Client: The target is a KTSC domain-containing protein.

Target sequence: MANILVTSYYSRWDLKEHKGRIAMYDSSNQLIENHLFSDPAEFQAVVSMLRNEKPLWYDTQVQHLRTGSEPVGEGENRMHEGV

Starting minibinder: DMFRIIEDRLDALDKIRARLKEEVRNAPDPNSPEVRAKRAMLDIIKQMMDILLKLEMKLARLAAQAQNNQ

The two are predicted to dock like this:
């Protein structure tokens, strides 16, 4: 089961045709996955994960995009409050 | 323009890729020579799409540079 760290991505939403494309790359600039989206909400959710989550992993066998374990909101709030 | 040509090619490759993936998924013998050939074609399509995606990214950067130089 290949679980590949996503290090960069390219995204494009076609406003005329109402479809999006996301390409994800590993640390060697090798294409991991290239996916075409017809649902703008799904596209935005994946872009949001790519922009906001570190580390982010792609499982090539089940086609899952996964975060690590993250507490809901608490980590950022503790750091901000502790200053 | 060149972005439209690239996306038309990517869209065509998307359709071929989807068909081949379905054929591999539904194949009665996953180790047949036919299935092995389809997996090899999927690898070639992945490489072709990567080249087109990287070309599209480069053209977008060059277009931005041209506007900044005006």
């Amino acid at each position: 089961m290949a679980n590949i760290l996503v290090t960069s991505y390219y995204s494009r939403w076609d406003l005329k045709e109402h479809k999006g494309r996301i390409a994800m790359y590993d640390s060697s600039n090798q294409l991991i996955e290239n996916h075409l989206f017809s649902d703008p909400a799904e596209f935005q959710a994946v872009v949001s994960m790519l922009r906001n989550e570190k580390p982010l992993w792609y499982d090539t066998q089940v086609q899952h995009l996964r975060t690590g374990s993250e507490p809901v909101g608490e980590g950022e709030n503790r750091m901000h409050e502790g200053v | 323009d060149m972005f439209r040509i690239i996306e038309d090619r990517l869209d065509a490759l998307d359709k071929i890729r989807a068909r081949l993936k379905e054929e591999v998924r539904n194949a009665p013998d996953p180790n047949s020579p036919e299935v092995r050939a389809k997996r090899a074609m999927l690898d070639i399509i992945k490489q072709m799409m990567d080249i087109l995606l990287k070309l599209e990214m480069k053209l977008a950067r060059l277009a931005a540079q041209a506007q900044n130089n005006q």

Consultant: All structures and outcomes discussed here are computed predictions, unverified by measurement.

Client: What does p.Lys21Arg in the binder do to complex formation?

Consultant: Complex formation is predicted to be favoured. Lys21, on the binder's first helix, only grazes target Glu33 and Gln63, whereas arginine forms a salt bridge with Glu33. Its longer reach and broad charged tip probably suit that carboxylate. This design becomes the parent sequence, on which changes are made until a better one replaces it.

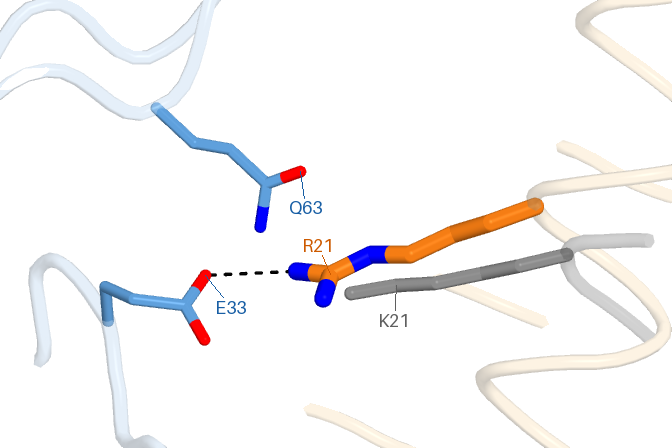
The p.Lys21Arg change beside target Glu33 and Gln63, with the old side chain gray, the new one orange and target residues blue. Here and below, any dashes link polar atoms that lie close in one sampled model; the description keeps to bonds found in a majority of the models.

Client: Would p.Glu7Asp with p.Leu10Lys make binding worse or better?

Consultant: Far worse, as predicted. In the parent sequence, first-helix Glu7 pairs with target Arg12 and Arg21, and binder Leu10 rests against that same Arg21. The variant has no reliable placement on the target. Lysine may be repelled by the arginines, and aspartate may fall short of them, but the effects cannot be separated.

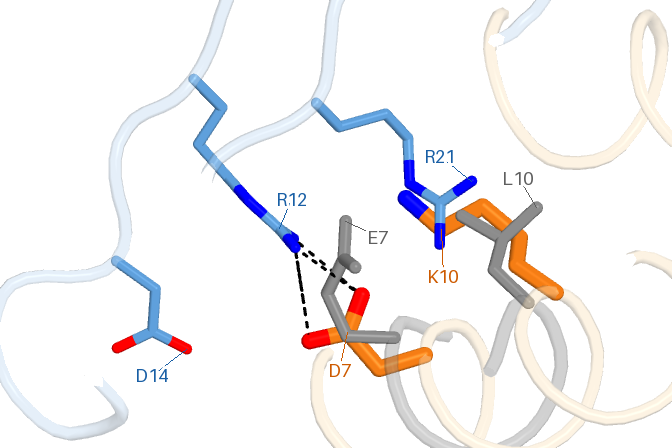
The p.Glu7Asp and p.Leu10Lys changes with target Arg12, Asp14 and Arg21.

Client: Summarise the binding consequence of p.Glu7Ala with p.Arg21Lys.

Consultant: Predicted binding is about unaltered, so the parent sequence stays. Binder Ala7 gives up both salt bridges and only brushes target Arg12, while Lys21 loses the bridge to target Glu33. Since lysine alone is the poorer choice at position 21, alanine may be compensating, which suggests that Glu7's bridges are worth less than they appear.

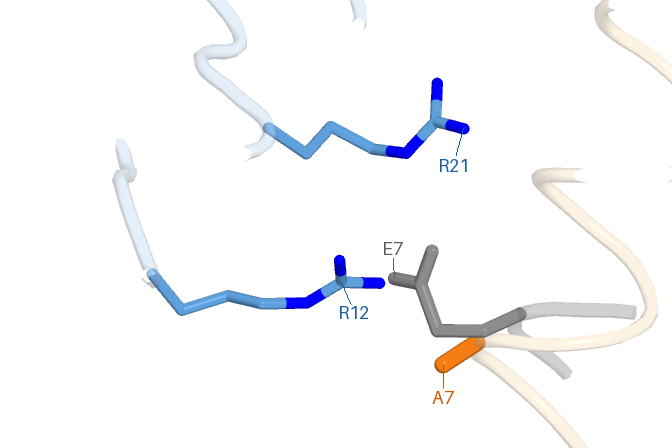
The p.Glu7Ala change with target Arg12 and Arg21.

Client: How does complex formation respond to p.Lys46Leu with p.Asp50Pro?

Consultant: It is predicted to be strongly disfavoured. On the binder's second helix, Lys46 hydrogen-bonds to the backbone of target Leu31 and lies against Leu31 and Ile32, while Asp50 hydrogen-bonds to target Tyr25. No dependable bound arrangement emerges for the variant. Neither new side chain can make those bonds, and proline may also distort the helix.

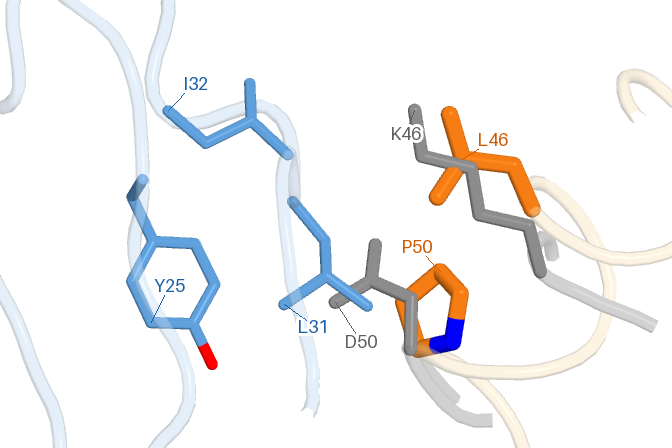
The p.Lys46Leu and p.Asp50Pro changes with target Tyr25, Leu31 and Ile32.

Client: Hypothetically, is binding better or worse with p.Asp50Glu and p.Met57Tyr?

Consultant: Worse, in the prediction. Binder Glu50 bonds to the backbone of target Leu31 in place of Tyr25. Binder Met57 nestles against target Tyr10 and Tyr25, but tyrosine finds no lasting contact, and binder Leu53 and Lys54 lose some packing. The larger side chains may together unsettle the second helix's fit.

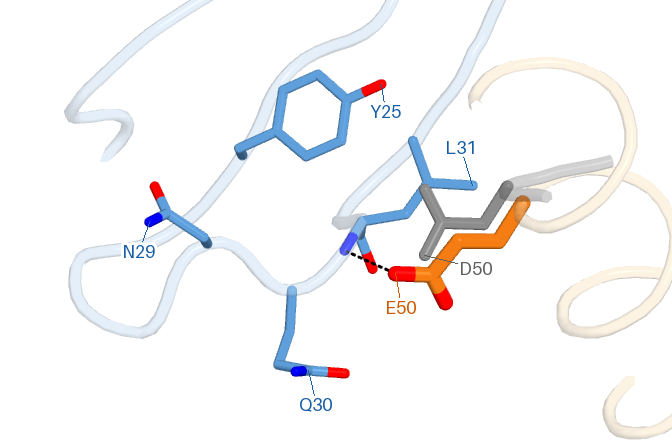
The p.Asp50Glu change with target Tyr25, Asn29, Gln30 and Leu31.

Client: What is the binding consequence of p.Arg17Lys?

Consultant: Reduced binding is predicted. On the first helix, both side chains pair with target Glu33 and bond to the backbone of target Asn34. Elsewhere, binder Asp14 gains a hydrogen bond to Asn34, but binder Lys46 loses its bond to target Leu31, and Leu53 its contact with target Arg21. Lysine may shift the binder at the second helix's expense.

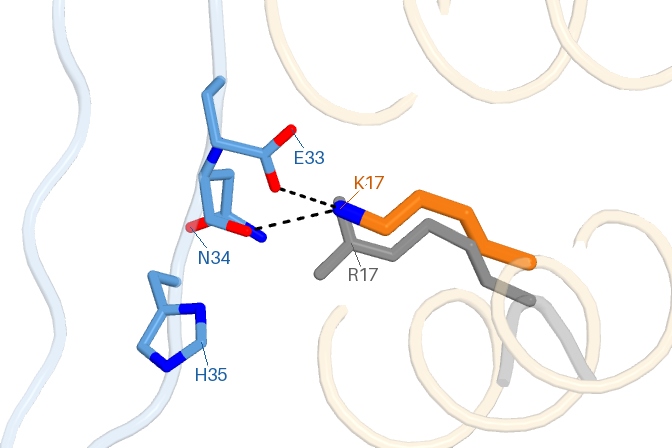
The p.Arg17Lys change with target Glu33, Asn34 and His35.

Client: Predict the effect of p.Glu7Phe with p.Asp8Arg on complex formation.

Consultant: It is predicted to be favoured, and both changes enter the parent sequence. Binder Phe7 trades glutamate's salt bridges for packing against target Arg12 and Asp14. Position 8 has no persistent target contact before or after. An aromatic ring can sit well on arginine, but the binder also becomes less negative, so neither change can claim the credit alone.

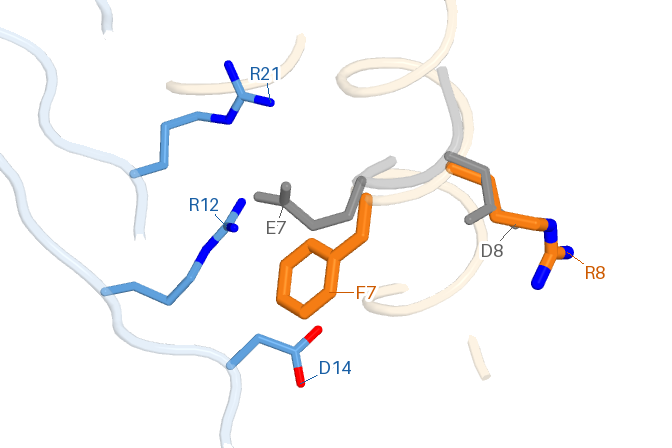
The p.Glu7Phe and p.Asp8Arg changes with target Arg12, Asp14 and Arg21.

Client: Would p.Leu10Gln make this a worse binder or a better one?

Consultant: Worse, by prediction. Binder Gln10 still lies against target Arg21 and adds hydrogen bonds to it and to Arg12. However, binder Phe7 loses touch with target Asp14, and binder Asp14 with target Leu36. The new bonds may not repay the cost of taking a polar amide out of water.

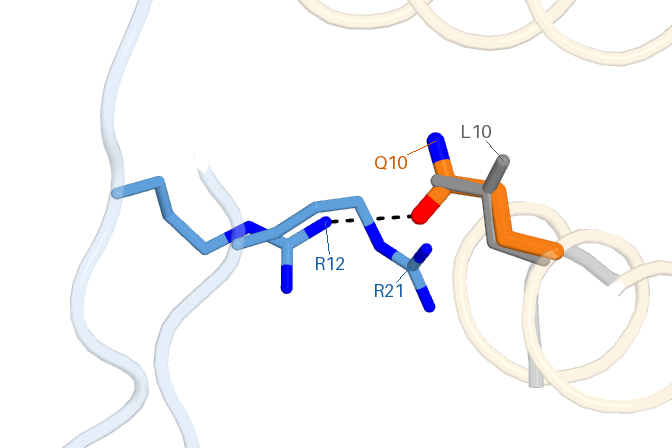
The p.Leu10Gln change with target Arg12 and Arg21.

Client: Sum up what p.Phe7Tyr with p.Glu56Asp means for binding.

Consultant: Reduced binding is expected. Binder Tyr7 keeps contact with target Arg12 but not target Asp14. On the second helix, Asp56 retains glutamate's hydrogen bond to target Tyr10 and salt bridge to Arg12, while binder Leu53 slips off target Arg21. The shorter acid may pull the helix out of position, though the added hydroxyl could equally be responsible.

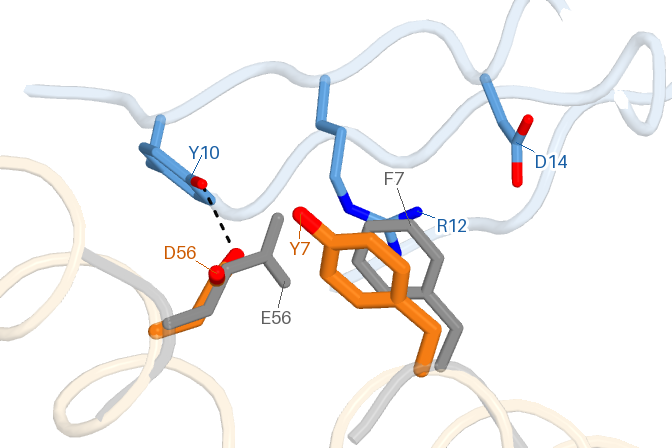
The p.Glu56Asp and p.Phe7Tyr changes with target Tyr10, Arg12 and Asp14.

Client: What happens to complex formation with p.Leu10Val and p.Leu53Val?

Consultant: It is predicted to be heavily disfavoured. Binder Leu53 normally sits among target Arg21, Ala23, Leu31 and Asn34, with binder Leu10 meeting the same arginine. The variant cannot be placed with confidence. Valine is shorter and less comfortable in a helix, so the pair probably weakens this central packing.

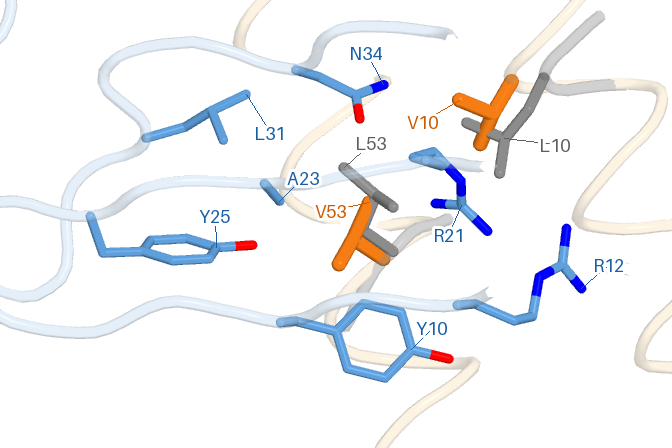
The p.Leu53Val and p.Leu10Val changes amid target residues including Tyr10, Arg21, Ala23, Leu31 and Asn34.

Client: Would binding be better or worse with p.Phe7Leu and p.Leu10Ser?

Consultant: Much worse, according to the prediction. The binder gives up the ring lying on target Arg12 and Asp14 and the leucine covering target Arg21, and no convincing complex results. Small, polar serine plausibly leaves that arginine uncovered, although this design does not isolate it.

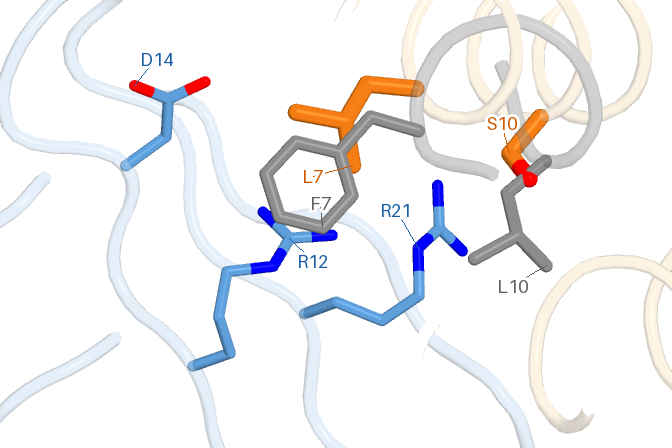
The p.Phe7Leu and p.Leu10Ser changes with target Arg12, Asp14 and Arg21.

Client: How would you summarise binding for p.Arg17Tyr?

Consultant: Predicted binding is reduced. Binder Tyr17 makes no stable contact, forfeiting the salt bridge to target Glu33 and the bond to Asn34's backbone. Binder Arg21 and Arg25 pick up contacts around target Thr60 and Gln63, apparently too little to compensate. With lysine also falling short, this site seems to prefer arginine's shape as well as its charge.

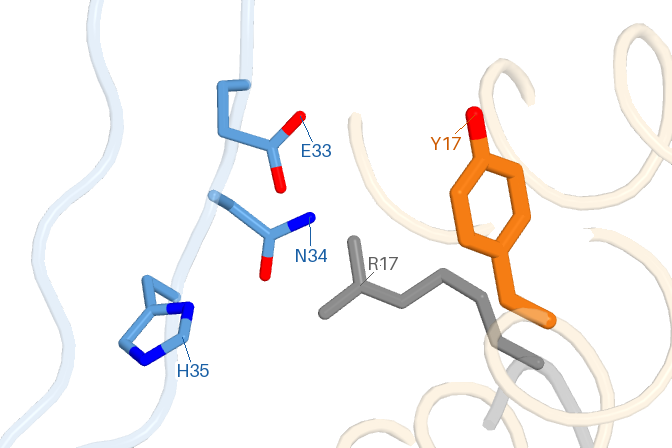
The p.Arg17Tyr change with target Glu33, Asn34 and His35.

Client: What do you predict for complex formation with p.Phe7Ala and p.Asp11Glu?

Consultant: It is predicted to be favoured, and this design becomes the parent sequence. Binder Ala7 scarcely reaches target Arg12, against which binder Glu56 now packs. On the first helix, Asp11 bridges target Lys19 and Arg21; Glu11 keeps the Lys19 bridge and takes over contact with target Leu36 from binder Asp14. Its extra methylene may help it combine charge pairing with packing, though both changes arrive together.

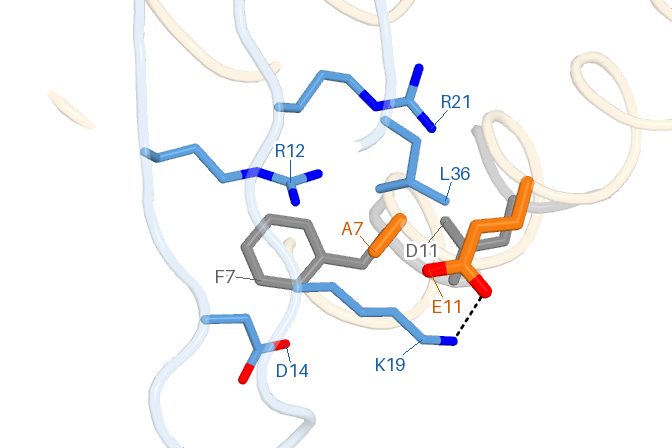
The p.Asp11Glu and p.Phe7Ala changes with target Arg12, Asp14, Lys19, Arg21 and Leu36.

Client: Does p.Met57Arg make binding worse or better?

Consultant: Worse, as modelled. Binder Arg57 still lies against target Tyr10, but replaces methionine's packing on target Tyr25 with a hydrogen bond. Although binder Leu53 gains contact with Tyr10, the two rings seem to prefer a flexible, nonpolar partner at position 57.

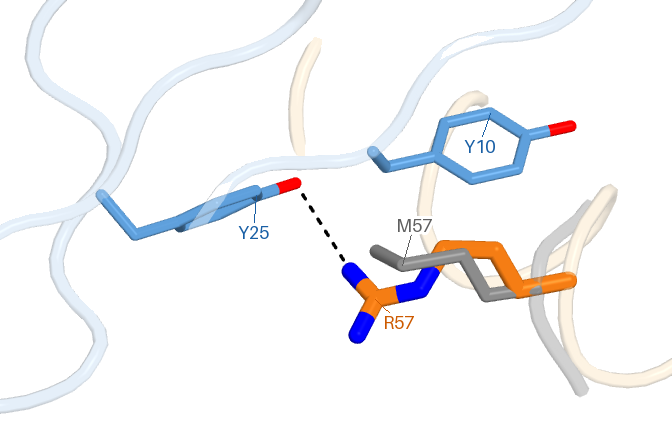
The p.Met57Arg change with target Tyr10 and Tyr25.

Client: What consequence does p.Ala7Phe have for binding?

Consultant: Essentially unaltered binding is predicted, so Ala7 stays. The restored ring lies against target Arg12 and Asp14 again, without evident benefit. Because alanine and phenylalanine fare alike here, the earlier paired gain probably comes from p.Asp11Glu.

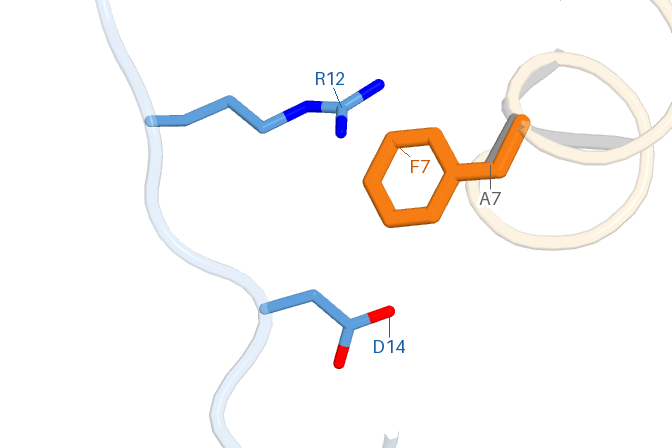
The p.Ala7Phe change with target Arg12 and Asp14.

Client: How does p.Leu10Asp affect complex formation?

Consultant: It is predicted to be strongly disfavoured. Binder Asp10 forms a salt bridge with target Arg21 and touches target Leu36, but binder Asp14 loses its own bridge to that arginine, and binder Glu11 leaves Leu36. The new acid seems merely to displace its neighbours while crowding negative charges and sacrificing leucine's nonpolar cover.

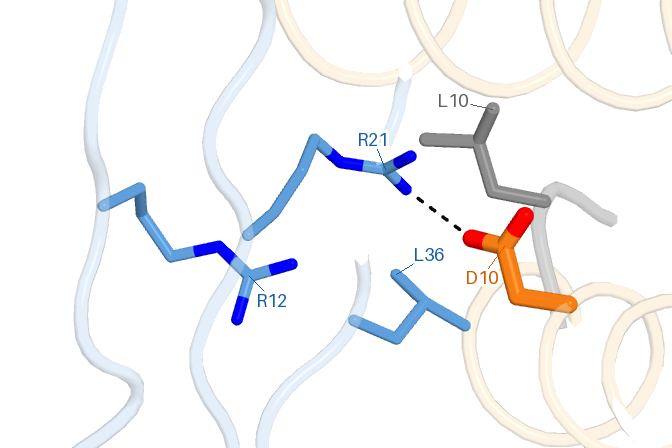
The p.Leu10Asp change with target Arg12, Arg21 and Leu36.

Client: Hypothetically, would p.Glu56Gln bind better or worse?

Consultant: Far worse, the prediction says. Binder Glu56 packs against target Tyr10 and Arg12, hydrogen-bonding to the first and forming a salt bridge with the second. Glutamine is similar in size but neutral, and the variant has no trustworthy bound position. The lost charge is the likely cause.

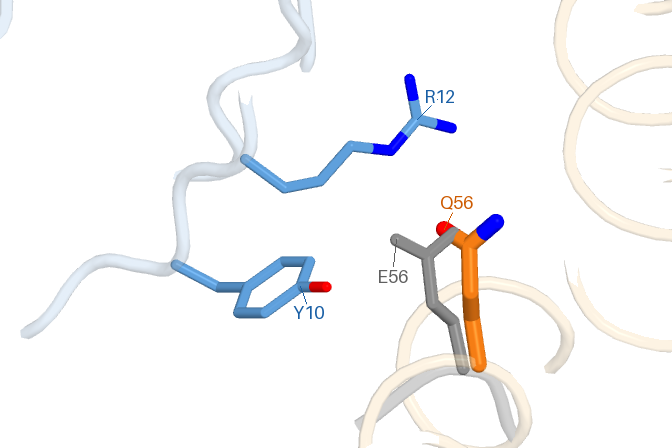
The p.Glu56Gln variant laid onto the parent sequence's pose, with target Tyr10 and Arg12.

Client: Which design comes out best overall?

Consultant: The one carrying p.Glu7Ala, p.Asp8Arg, p.Asp11Glu and p.Lys21Arg. It is predicted to bind far better than the start, with a confidently modelled interface. In this complex, binder Arg8 pairs with target Glu17, though it also lies near the like-charged target Lys19.

Its sequence: DMFRIIARRLEALDKIRARLREEVRNAPDPNSPEVRAKRAMLDIIKQMMDILLKLEMKLARLAAQAQNNQ

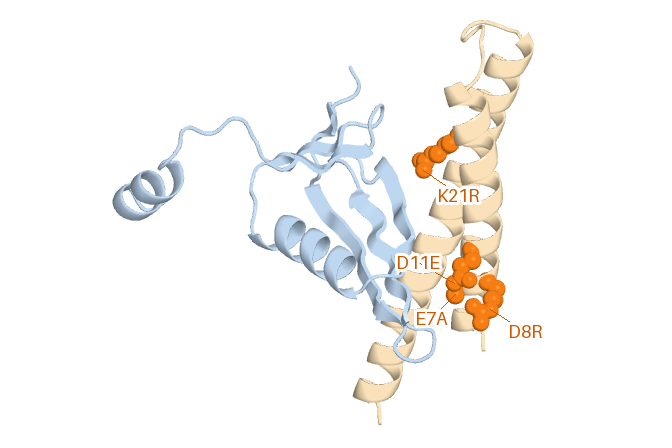
The whole final complex, with the target pale blue, the binder pale orange and side chains that differ from the start as orange spheres.

Client: What does this target want from a binder?

Consultant: The predictions favour two helices laid across the target's strands, with nonpolar packing bordered by charge pairs. Binder Leu10 and Leu53 cover target Arg21 and the patch around Ala23 and Leu31, while binder Met57 meets target Tyr10 and Tyr25.

Around these, the favoured binder has acids at 11, 14 and 56, facing target Lys19, Arg21 and Arg12 respectively, with glutamate apparently preferable at 11. Arginine does better than lysine at binder 17 and 21, both facing target Glu33. Binder Lys46, Asp50 and Lys54 supply hydrogen bonds, although no design isolates their worth. Position 7 accepts alanine or phenylalanine.

The predictions argue against polar or charged replacements for Leu10, arginine at 57, tyrosine at 17 and a neutral amide at 56. Shortened leucines and a proline in the second helix also look harmful, on the evidence of paired changes. On this surface, an added hydrogen bond or salt bridge is not expected to pay when it replaces well-fitted nonpolar packing.